# Variants of a helical minibinder against a DUF5348 protein

The target was a bacterial DUF5348 domain-containing protein.

Target sequence: MKQGALIFDERTDRYDIRFDLADYYGGLHCGQRFDVMVGGRWKPTRIEYAADWYLVGIRADDLNGLRVRIWCGFTCGGW

Starting binder sequence: NKFLDKAINKLEKPWDKFQKIIHRGLQLVKKNKPSKKFRKKAAKIYRILDEIVNILAEMMDKLEEIKDELEAQ

Computed backbone of the complex, before any changes:
């Protein structure tokens, strides 16, 4: 599981996760699940797009800078 | 635990601000395509900022570990 910051990529018009200075998730698509830190607690959520991008069940005026963690599954690392 | 939740949240605010600064700065470097000399100076500054962010994240992780341990009791 990797932690990073939710950041908007103006080139793709999508949010992405920055894990490190040169380590990015690669762009988030609708339906992508991850945890977001809210009020000192990790909450599971899903990113979606309607009038704008939003996190299901999360009240946030600005998604930029939110602390997130995503499961690195089979492709994010070794066993 | 309300106290640990509040402490983690207080550390998250500066973490969020520094992440936005790093992101916007990296985007400006990419857009302006500055000299190699300038890019080396900028990379050094962003590495320092990233260190600050990582220390904040480590502090929050340790508080989360304490919180998880207390909840398991």
């Amino acid at each position: 599981m990797k932690q990073g910051a939710l950041i908007f990529d103006e080139r793709t018009d999508r949010y992405d996760i920055r894990f490190d200075l040169a380590d990015y998730y690669g762009g988030l698509h609708c339906g992508q699940r991850f945890d977001v830190m809210v009020g000192g607690r990790w909450k599971p959520t899903r990113i979606e797009y309607a009038a704008d991008w939003y996190l299901v069940g999360i009240r946030a005026d600005d998604l930029n800078g939110l602390r997130v963690r995503i499961w690195c599954g089979f492709t994010c690392g070794g066993w | 635990n309300k106290f640990l939740d509040k402490a983690i949240n207080k550390l998250e605010k500066p973490w969020d601000k520094f992440q936005k600064i790093i992101h916007r700065g990296l985007q400006l470097v990419k857009k302006n395509k500055p000299s190699k000399k300038f890019r080396k100076k900028a990379a050094k500054i962003y590495r320092i900022l990233d260190e600050i962010v990582n220390i904040l994240a480590e502090m929050m992780d340790k508080l989360e570990e304490i919180k998880d341990e207390l909840e398991a009791q």

All structures and binding outcomes described here were computed, not measured.

## Step 1: Tyr46→Val

Tyr46, on the binder's second helix, only grazed the target's Leu21. With valine in its place, the binder was predicted to fall far short of the baseline, at this point the starting design. The variant could not be placed reliably on the target. So light a contact does not explain the loss, although the ring may have supported the binder's own fold.

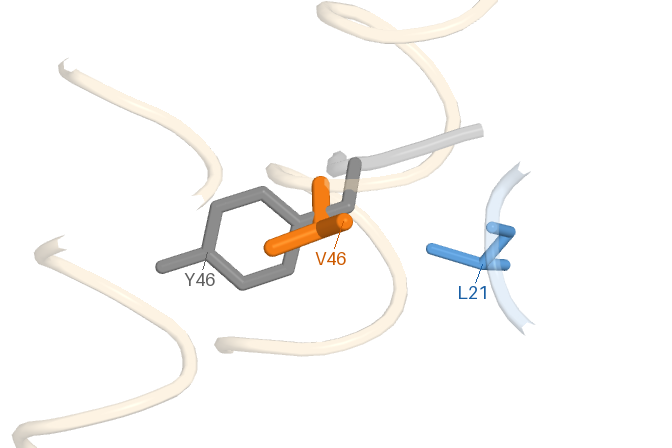
Tyr46→Val beside target Leu21, with the old side chain in gray, the new one in orange and the target in blue. Each close-up shows one of several predicted models, with close polar atoms joined by dashes; the description keeps to bonds found in a majority of the models.

## Step 2: Glu12→Asn

Glu12, on the binder's first helix, lay against target Met37 and Arg67 and hydrogen-bonded to that arginine's backbone. The model reported improved binding with asparagine, and this variant became the baseline. Asn12 kept both neighbors without the hydrogen bond, while binder Lys31 lost its salt bridge to target Glu10. The contacts offer no clear reason for the gain.

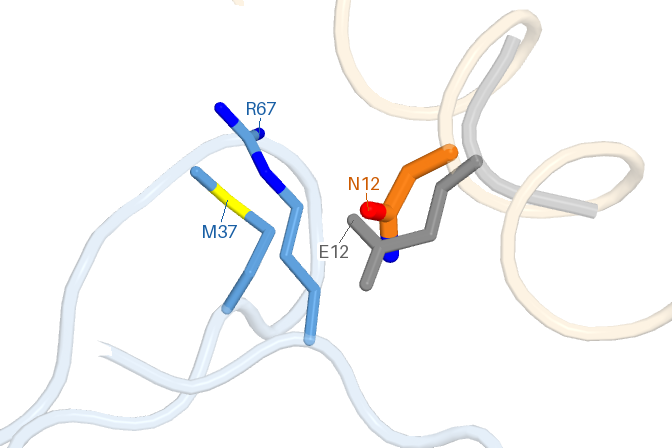
Glu12→Asn with target Met37 and Arg67.

## Step 3: Lys67→Arg

Near the end of the second helix, binder Lys67 donated a hydrogen bond to the backbone of target Gly40. Predicted binding went up with arginine, and the change was carried forward. The binder's new Arg67 kept that bond and also leaned on target Arg41 despite their shared charge. Binder Glu71 regained a salt bridge to Arg41, and binder Ile22 met target Arg18. Flat guanidinium groups can stack, especially with an acid nearby, which may account for the benefit.

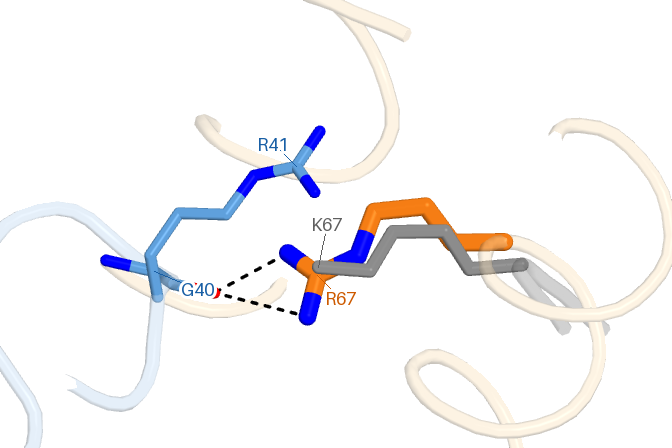
Lys67→Arg with target Gly40 and Arg41.

## Step 4: His23→Leu

His23, on the first helix, rested on target Ile7 and hydrogen-bonded to the backbone of target Phe8. With leucine, computed binding suffered. Leu23 touched target Ile7 and Asn64, but a hydrocarbon side chain cannot bond to a strand's backbone, and the new packing apparently did not make up for that.

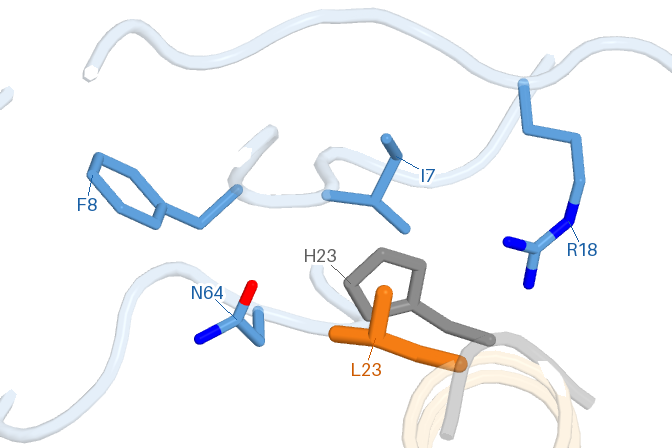
His23→Leu among target Ile7, Phe8, Arg18 and Asn64.

## Step 5: His23→Phe

The same binder histidine, with its Ile7 contact and Phe8 hydrogen bond on the target, was next exchanged for a larger ring. With phenylalanine in place, modelled binding was weaker than for the baseline. Phe23 lay against both target residues without forming the bond. Taken with leucine, this suggested that the position needed polarity as well as bulk.

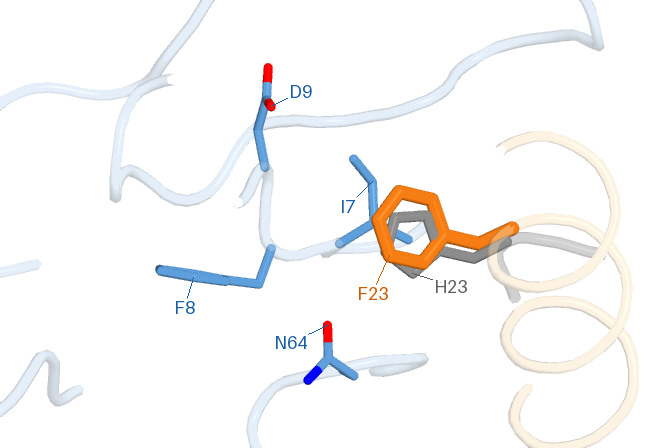
His23→Phe among target Ile7, Phe8, Asp9 and Asn64.

## Step 6: Arg67→Val

The binder's Arg67 reached the backbone of target Gly40 and lay alongside target Arg41. With valine there, the binder was predicted to underperform the baseline by a wide margin. No dependable bound arrangement emerged. Valine is short, has no side-chain donor and sits poorly in helices, and any of these could have contributed.

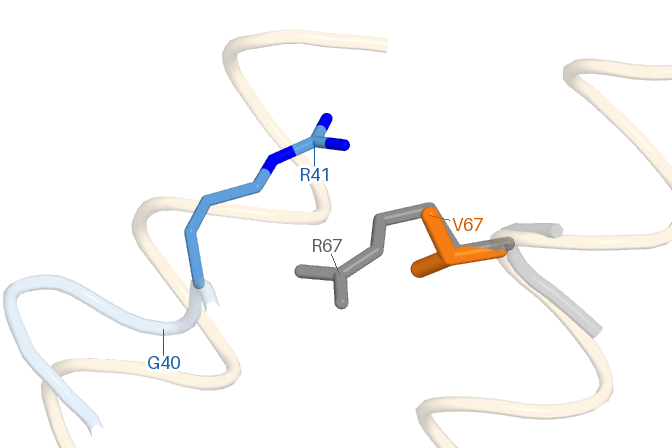
Binder Arg67→Val, overlaid on the earlier design's pose, with target Gly40 and Arg41.

## Step 7: Asp5→Phe

Asp5, early in the first helix, touched target Arg41 and formed a salt bridge with it. The model returned severely impaired binding for phenylalanine. The ring contacted target Gly40 and Arg41 and binder Lys20 picked up target Gly65, but binder Asn12, Ile22 and Arg67 came away from target Met37, Arg18 and Arg41, respectively. The acid had probably helped to offset the positive charge where the two arginines met.

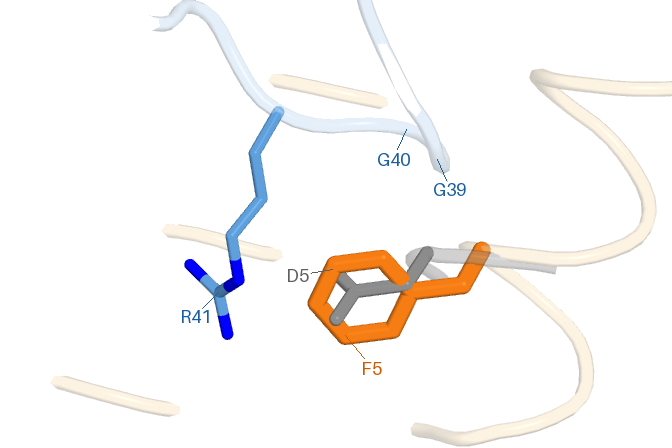
Asp5→Phe with target Gly39, Gly40 and Arg41.

## Step 8: Arg67→Gly

This change removed the whole side chain of binder Arg67, which had engaged target Gly40 and Arg41. Predicted binding went down sharply, and the complex was too uncertain for its contacts to be read. Glycine can loosen a helix, but the simplest inference covering lysine, arginine, valine and glycine was that this target loop called for a long hydrogen-bond donor.

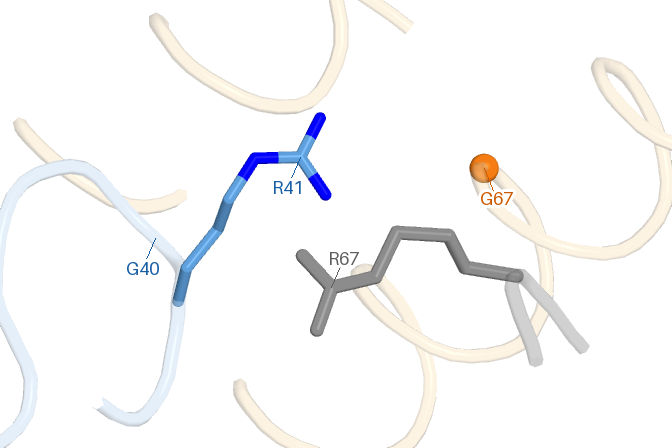
Binder Arg67→Gly with target Gly40 and Arg41.

## Step 9: Glu64→Asn

Glu64, on the second helix, hydrogen-bonded to target Trp42 and paired with the target's Arg67. With asparagine, computed binding suffered badly. Asn64 only skimmed target Met37, Gly40 and Trp42. Binder Asn12 left target Arg67 and binder Asp61 lost its bond to target Gln3, although binder Lys20 reached target Gly65. A short polar amide may have been left without good partners beside a partly greasy patch.

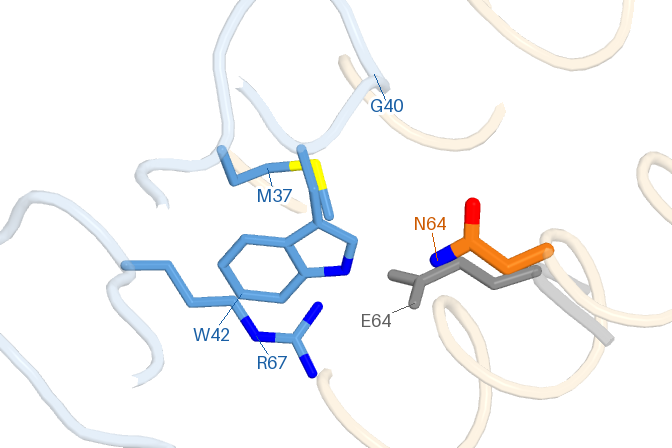
Glu64→Asn with target Met37, Gly40, Trp42 and Arg67.

## Step 10: Lys20→Thr and Glu64→Arg

On the first helix, Lys20 formed a salt bridge with target Asp62 and touched target Asn64, while the binder's Glu64 held target Trp42 and Arg67. With both changes in place, modelled binding was far weaker than for the baseline, and no trustworthy complex was obtained. An arginine facing the target's Arg67 could be repelled, and threonine cannot form a salt bridge, but the two effects could not be separated.

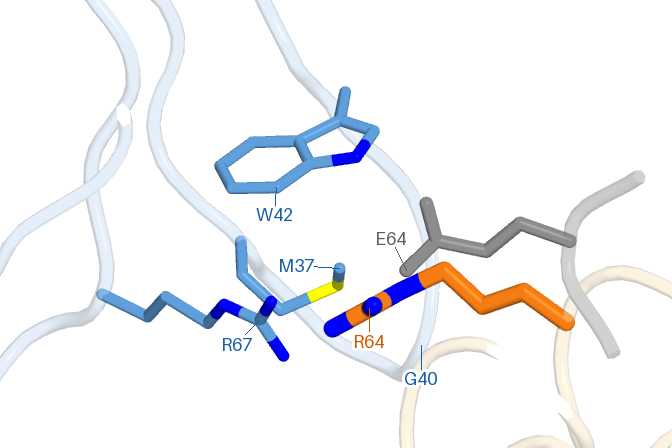
Glu64→Arg with target Met37, Gly40, Trp42 and Arg67.

## Step 11: Asp16→Ile and Asp50→Gln

Asp16, on the first helix, sat against target Gly65. Asp50, on the second, touched target Leu21 and lay close to another acid, target Asp20. With both replaced, the binder was predicted to outperform the baseline, and the pair was carried forward.

Ile16 covered target Gly65 and Leu66, Gln50 settled against target Asp20 and Leu21, and binder Gln19 added a backbone hydrogen bond with target Arg18. More nonpolar packing and relief of charge repulsion were both plausible contributors, though neither change was tested alone.

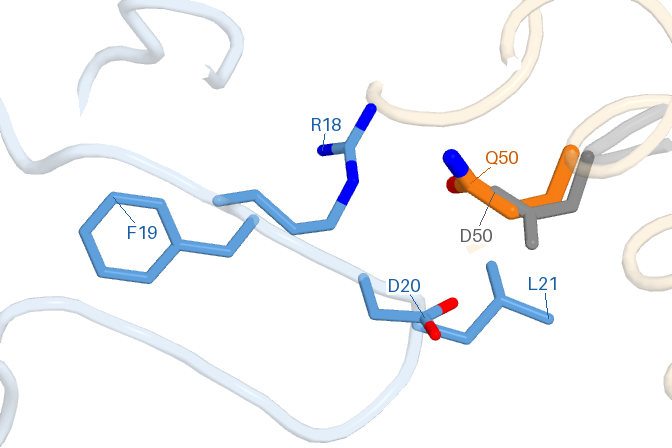
Asp50→Gln with target Arg18, Phe19, Asp20 and Leu21.

## Step 12: His23→Lys and Gln27→Tyr

Binder His23 still contacted target Ile7 and the Phe8 backbone, and Gln27, a helical turn further on, brushed target Phe8 and Glu10. The model showed essentially unaltered binding, so the baseline stood. Lys23 lay along target Ile7, Phe8 and Asn64 and formed a salt bridge with Glu10, which Tyr27 also touched. These contacts may together have compensated for the missing backbone bond, as leucine and phenylalanine had not.

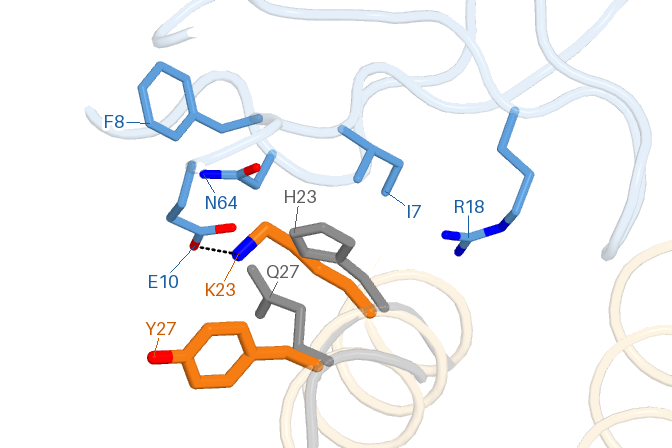
His23→Lys and Gln27→Tyr with target Ile7, Phe8, Glu10, Arg18 and Asn64.

## Step 13: Asn9→Phe and Glu64→Ile

Asn9, on the first helix, rested on target Gly39, and binder Glu64 made its polar links to target Trp42 and Arg67. Predicted binding stayed about level, and neither change was kept. Phe9 made only glancing contact with target Gly39 and Gly40, as did Ile64 with Met37 and Trp42. Binder Asp5 lost its packing against target Arg41, and binder Asp61 its bond to target Gln3.

The glutamate's bonds were therefore dispensable in this setting. Isoleucine may suit the nonpolar neighbors better than asparagine or arginine, or Phe9 may have compensated, but the contacts do not settle it.

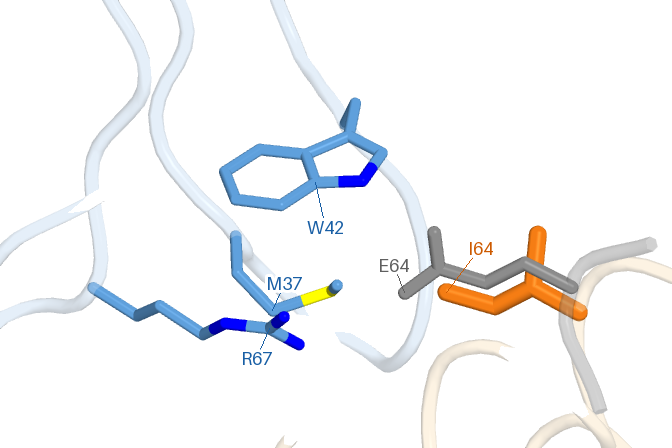
Glu64→Ile with target Met37, Trp42 and Arg67.

## Step 14: Trp15→Ala and Glu71→Gln

Trp15, on the first helix, spread across target Gly4, Ala5 and Arg67, while Glu71, near the binder's C terminus, paired with target Arg41. Computed binding was largely unaffected, and the baseline was retained. Neither Ala15 nor Gln71 kept a persistent contact with the target. The contacts do not explain this tolerance, and the original residues may have contributed less than their appearance suggested.

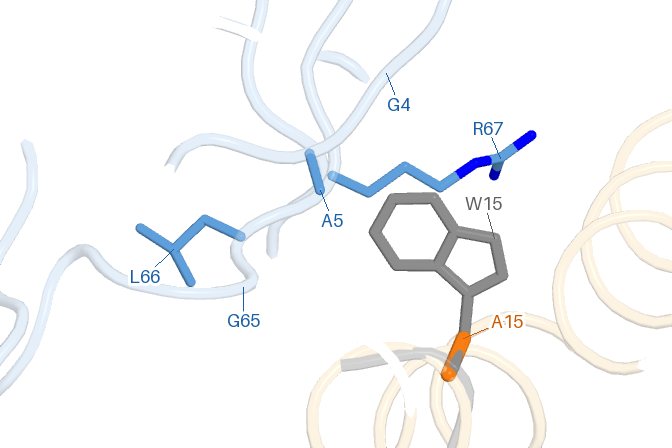
Trp15→Ala with target Gly4, Ala5, Gly65, Leu66 and Arg67.

## Step 15: Gln50→Asn

Binder Gln50 lay against target Asp20 and Leu21. With the shorter amide in place, modelled binding was about the same as for the baseline, and glutamine stayed. Asn50 hydrogen-bonded to Asp20 and still touched Leu21, while binder Tyr46 slipped off that leucine. Either neutral amide seemed acceptable beside the target's acid.

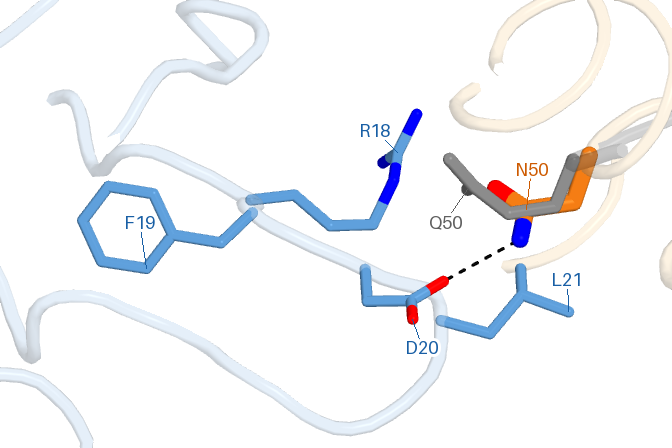
Gln50→Asn with target Arg18, Phe19, Asp20 and Leu21.

## Step 16: Ile22→Trp and Glu71→Asp

Ile22, on the first helix, sat against target Arg18, and binder Glu71 formed its salt bridge with target Arg41. With both changes, the binder was predicted to do far worse than the baseline. Asp71 preserved the bridge, and Trp22 reached target Arg18 and Leu21. Binder His23 and Gln27 gained contacts with target Phe8 and Glu10, but binder Gln19 lost its backbone bond with Arg18 and Tyr46 left Leu21. Crowding by the indole seemed the likelier cause, though it was not isolated.

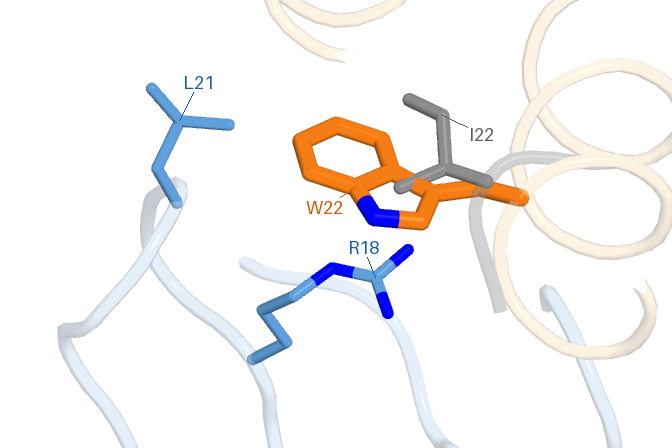
Ile22→Trp with target Arg18 and Leu21.

## Step 17: Ile22→Lys

Here binder Ile22, the neighbor of target Arg18, was changed on its own. The model indicated greatly impaired binding. Lys22 touched target Leu21 instead, binder Gln19 lost its hydrogen bonding with Arg18 altogether, and binder Gln50 parted from target Asp20. A positive charge beside the target's arginine probably disturbed an arrangement that the compact isoleucine had supported.

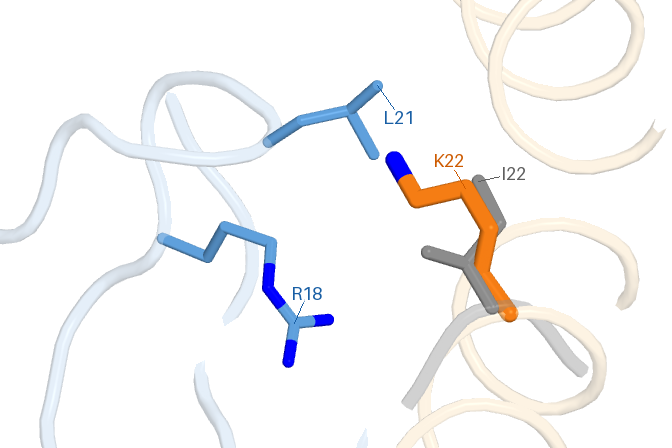
Ile22→Lys with target Arg18 and Leu21.

## Step 18: Asp61→Thr

Asp61, on the second helix, hydrogen-bonded to target Gln3 and formed a salt bridge with target Arg67. Predicted binding hardly moved with threonine, and the change was not kept. Thr61 maintained the hydrogen bond but gave up the bridge, which may have been redundant because binder Glu64 paired with the same arginine.

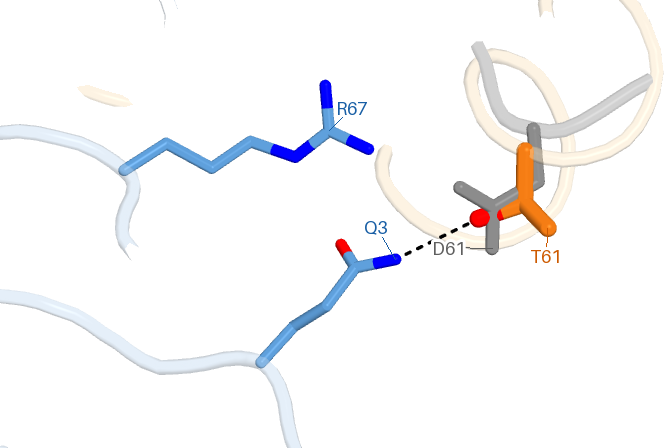
Asp61→Thr with target Gln3 and Arg67.

## Step 19: Lys20→His and Ile22→Tyr

Binder Lys20 engaged target Asp62 and Asn64, and binder Ile22 rested on target Arg18. With this pair of changes, computed binding suffered. His20 touched Asn64 and bonded to its backbone but made no salt bridge, while Tyr22 spanned target Arg18 and Leu21. Binder Gln27 gained a bond to target Glu10, but binder Gln19 and His23 lost their backbone bonds with target Arg18 and Phe8, and binder Tyr46 left Leu21. The resemblance to the tryptophan variant suggested crowding at position 22, although the lost bridge could also have mattered.

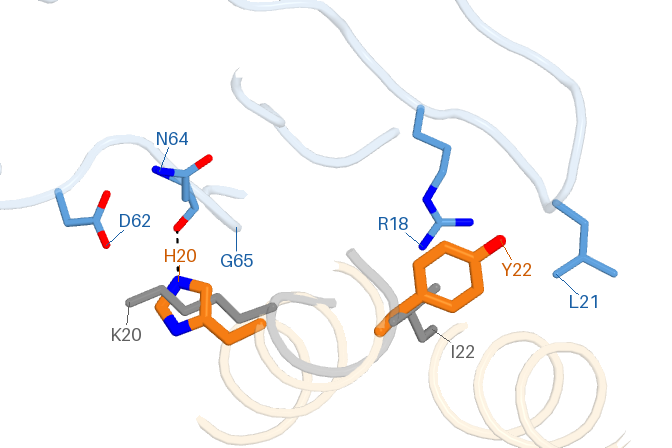
Lys20→His and Ile22→Tyr with target Arg18, Leu21, Asp62, Asn64 and Gly65.

## The overall best design

The best design was the baseline set at step 11, carrying Glu12→Asn, Asp16→Ile, Asp50→Gln and Lys67→Arg. It was predicted to bind far better than the start, and its interface was modelled with confidence.

Final sequence: NKFLDKAINKLNKPWIKFQKIIHRGLQLVKKNKPSKKFRKKAAKIYRILQEIVNILAEMMDKLEEIRDELEAQ

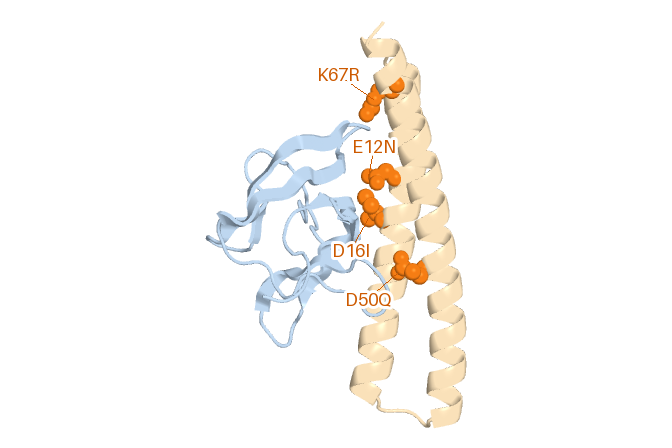
The final complex, with the target in pale blue, the binder in pale orange and the side chains that differ from the start as orange spheres.

## What this target wants from a binder

At the target's Gly40 and Arg41, the predictions favored a long donor at binder position 67, arginine over lysine, supported by an acid at position 5. Around target Arg18 and Leu21, they favored a compact nonpolar Ile22, Gln19 free to hydrogen-bond, and tyrosine over valine at 46. Along the target strand bearing Ile7 and Phe8, binder position 23 did best with a polar group, either histidine or lysine accompanied by Tyr27.

Near target Met37, Trp42 and Arg67, the model preferred asparagine to glutamate at binder position 12 and the reverse at 64, where isoleucine was tolerated alongside Phe9. Isoleucine at 16 and a neutral amide at 50 were favored as a pair. The binder's Trp15, Asp61 and Glu71 could be replaced at little predicted cost.

The predictions argued against a short side chain at binder position 67, phenylalanine at 5, valine at 46, asparagine at 64, purely nonpolar residues at 23 and lysine at 22. Large aromatics at 22 and arginine at 64 also looked unfavorable, although those were seen only in combination with other changes.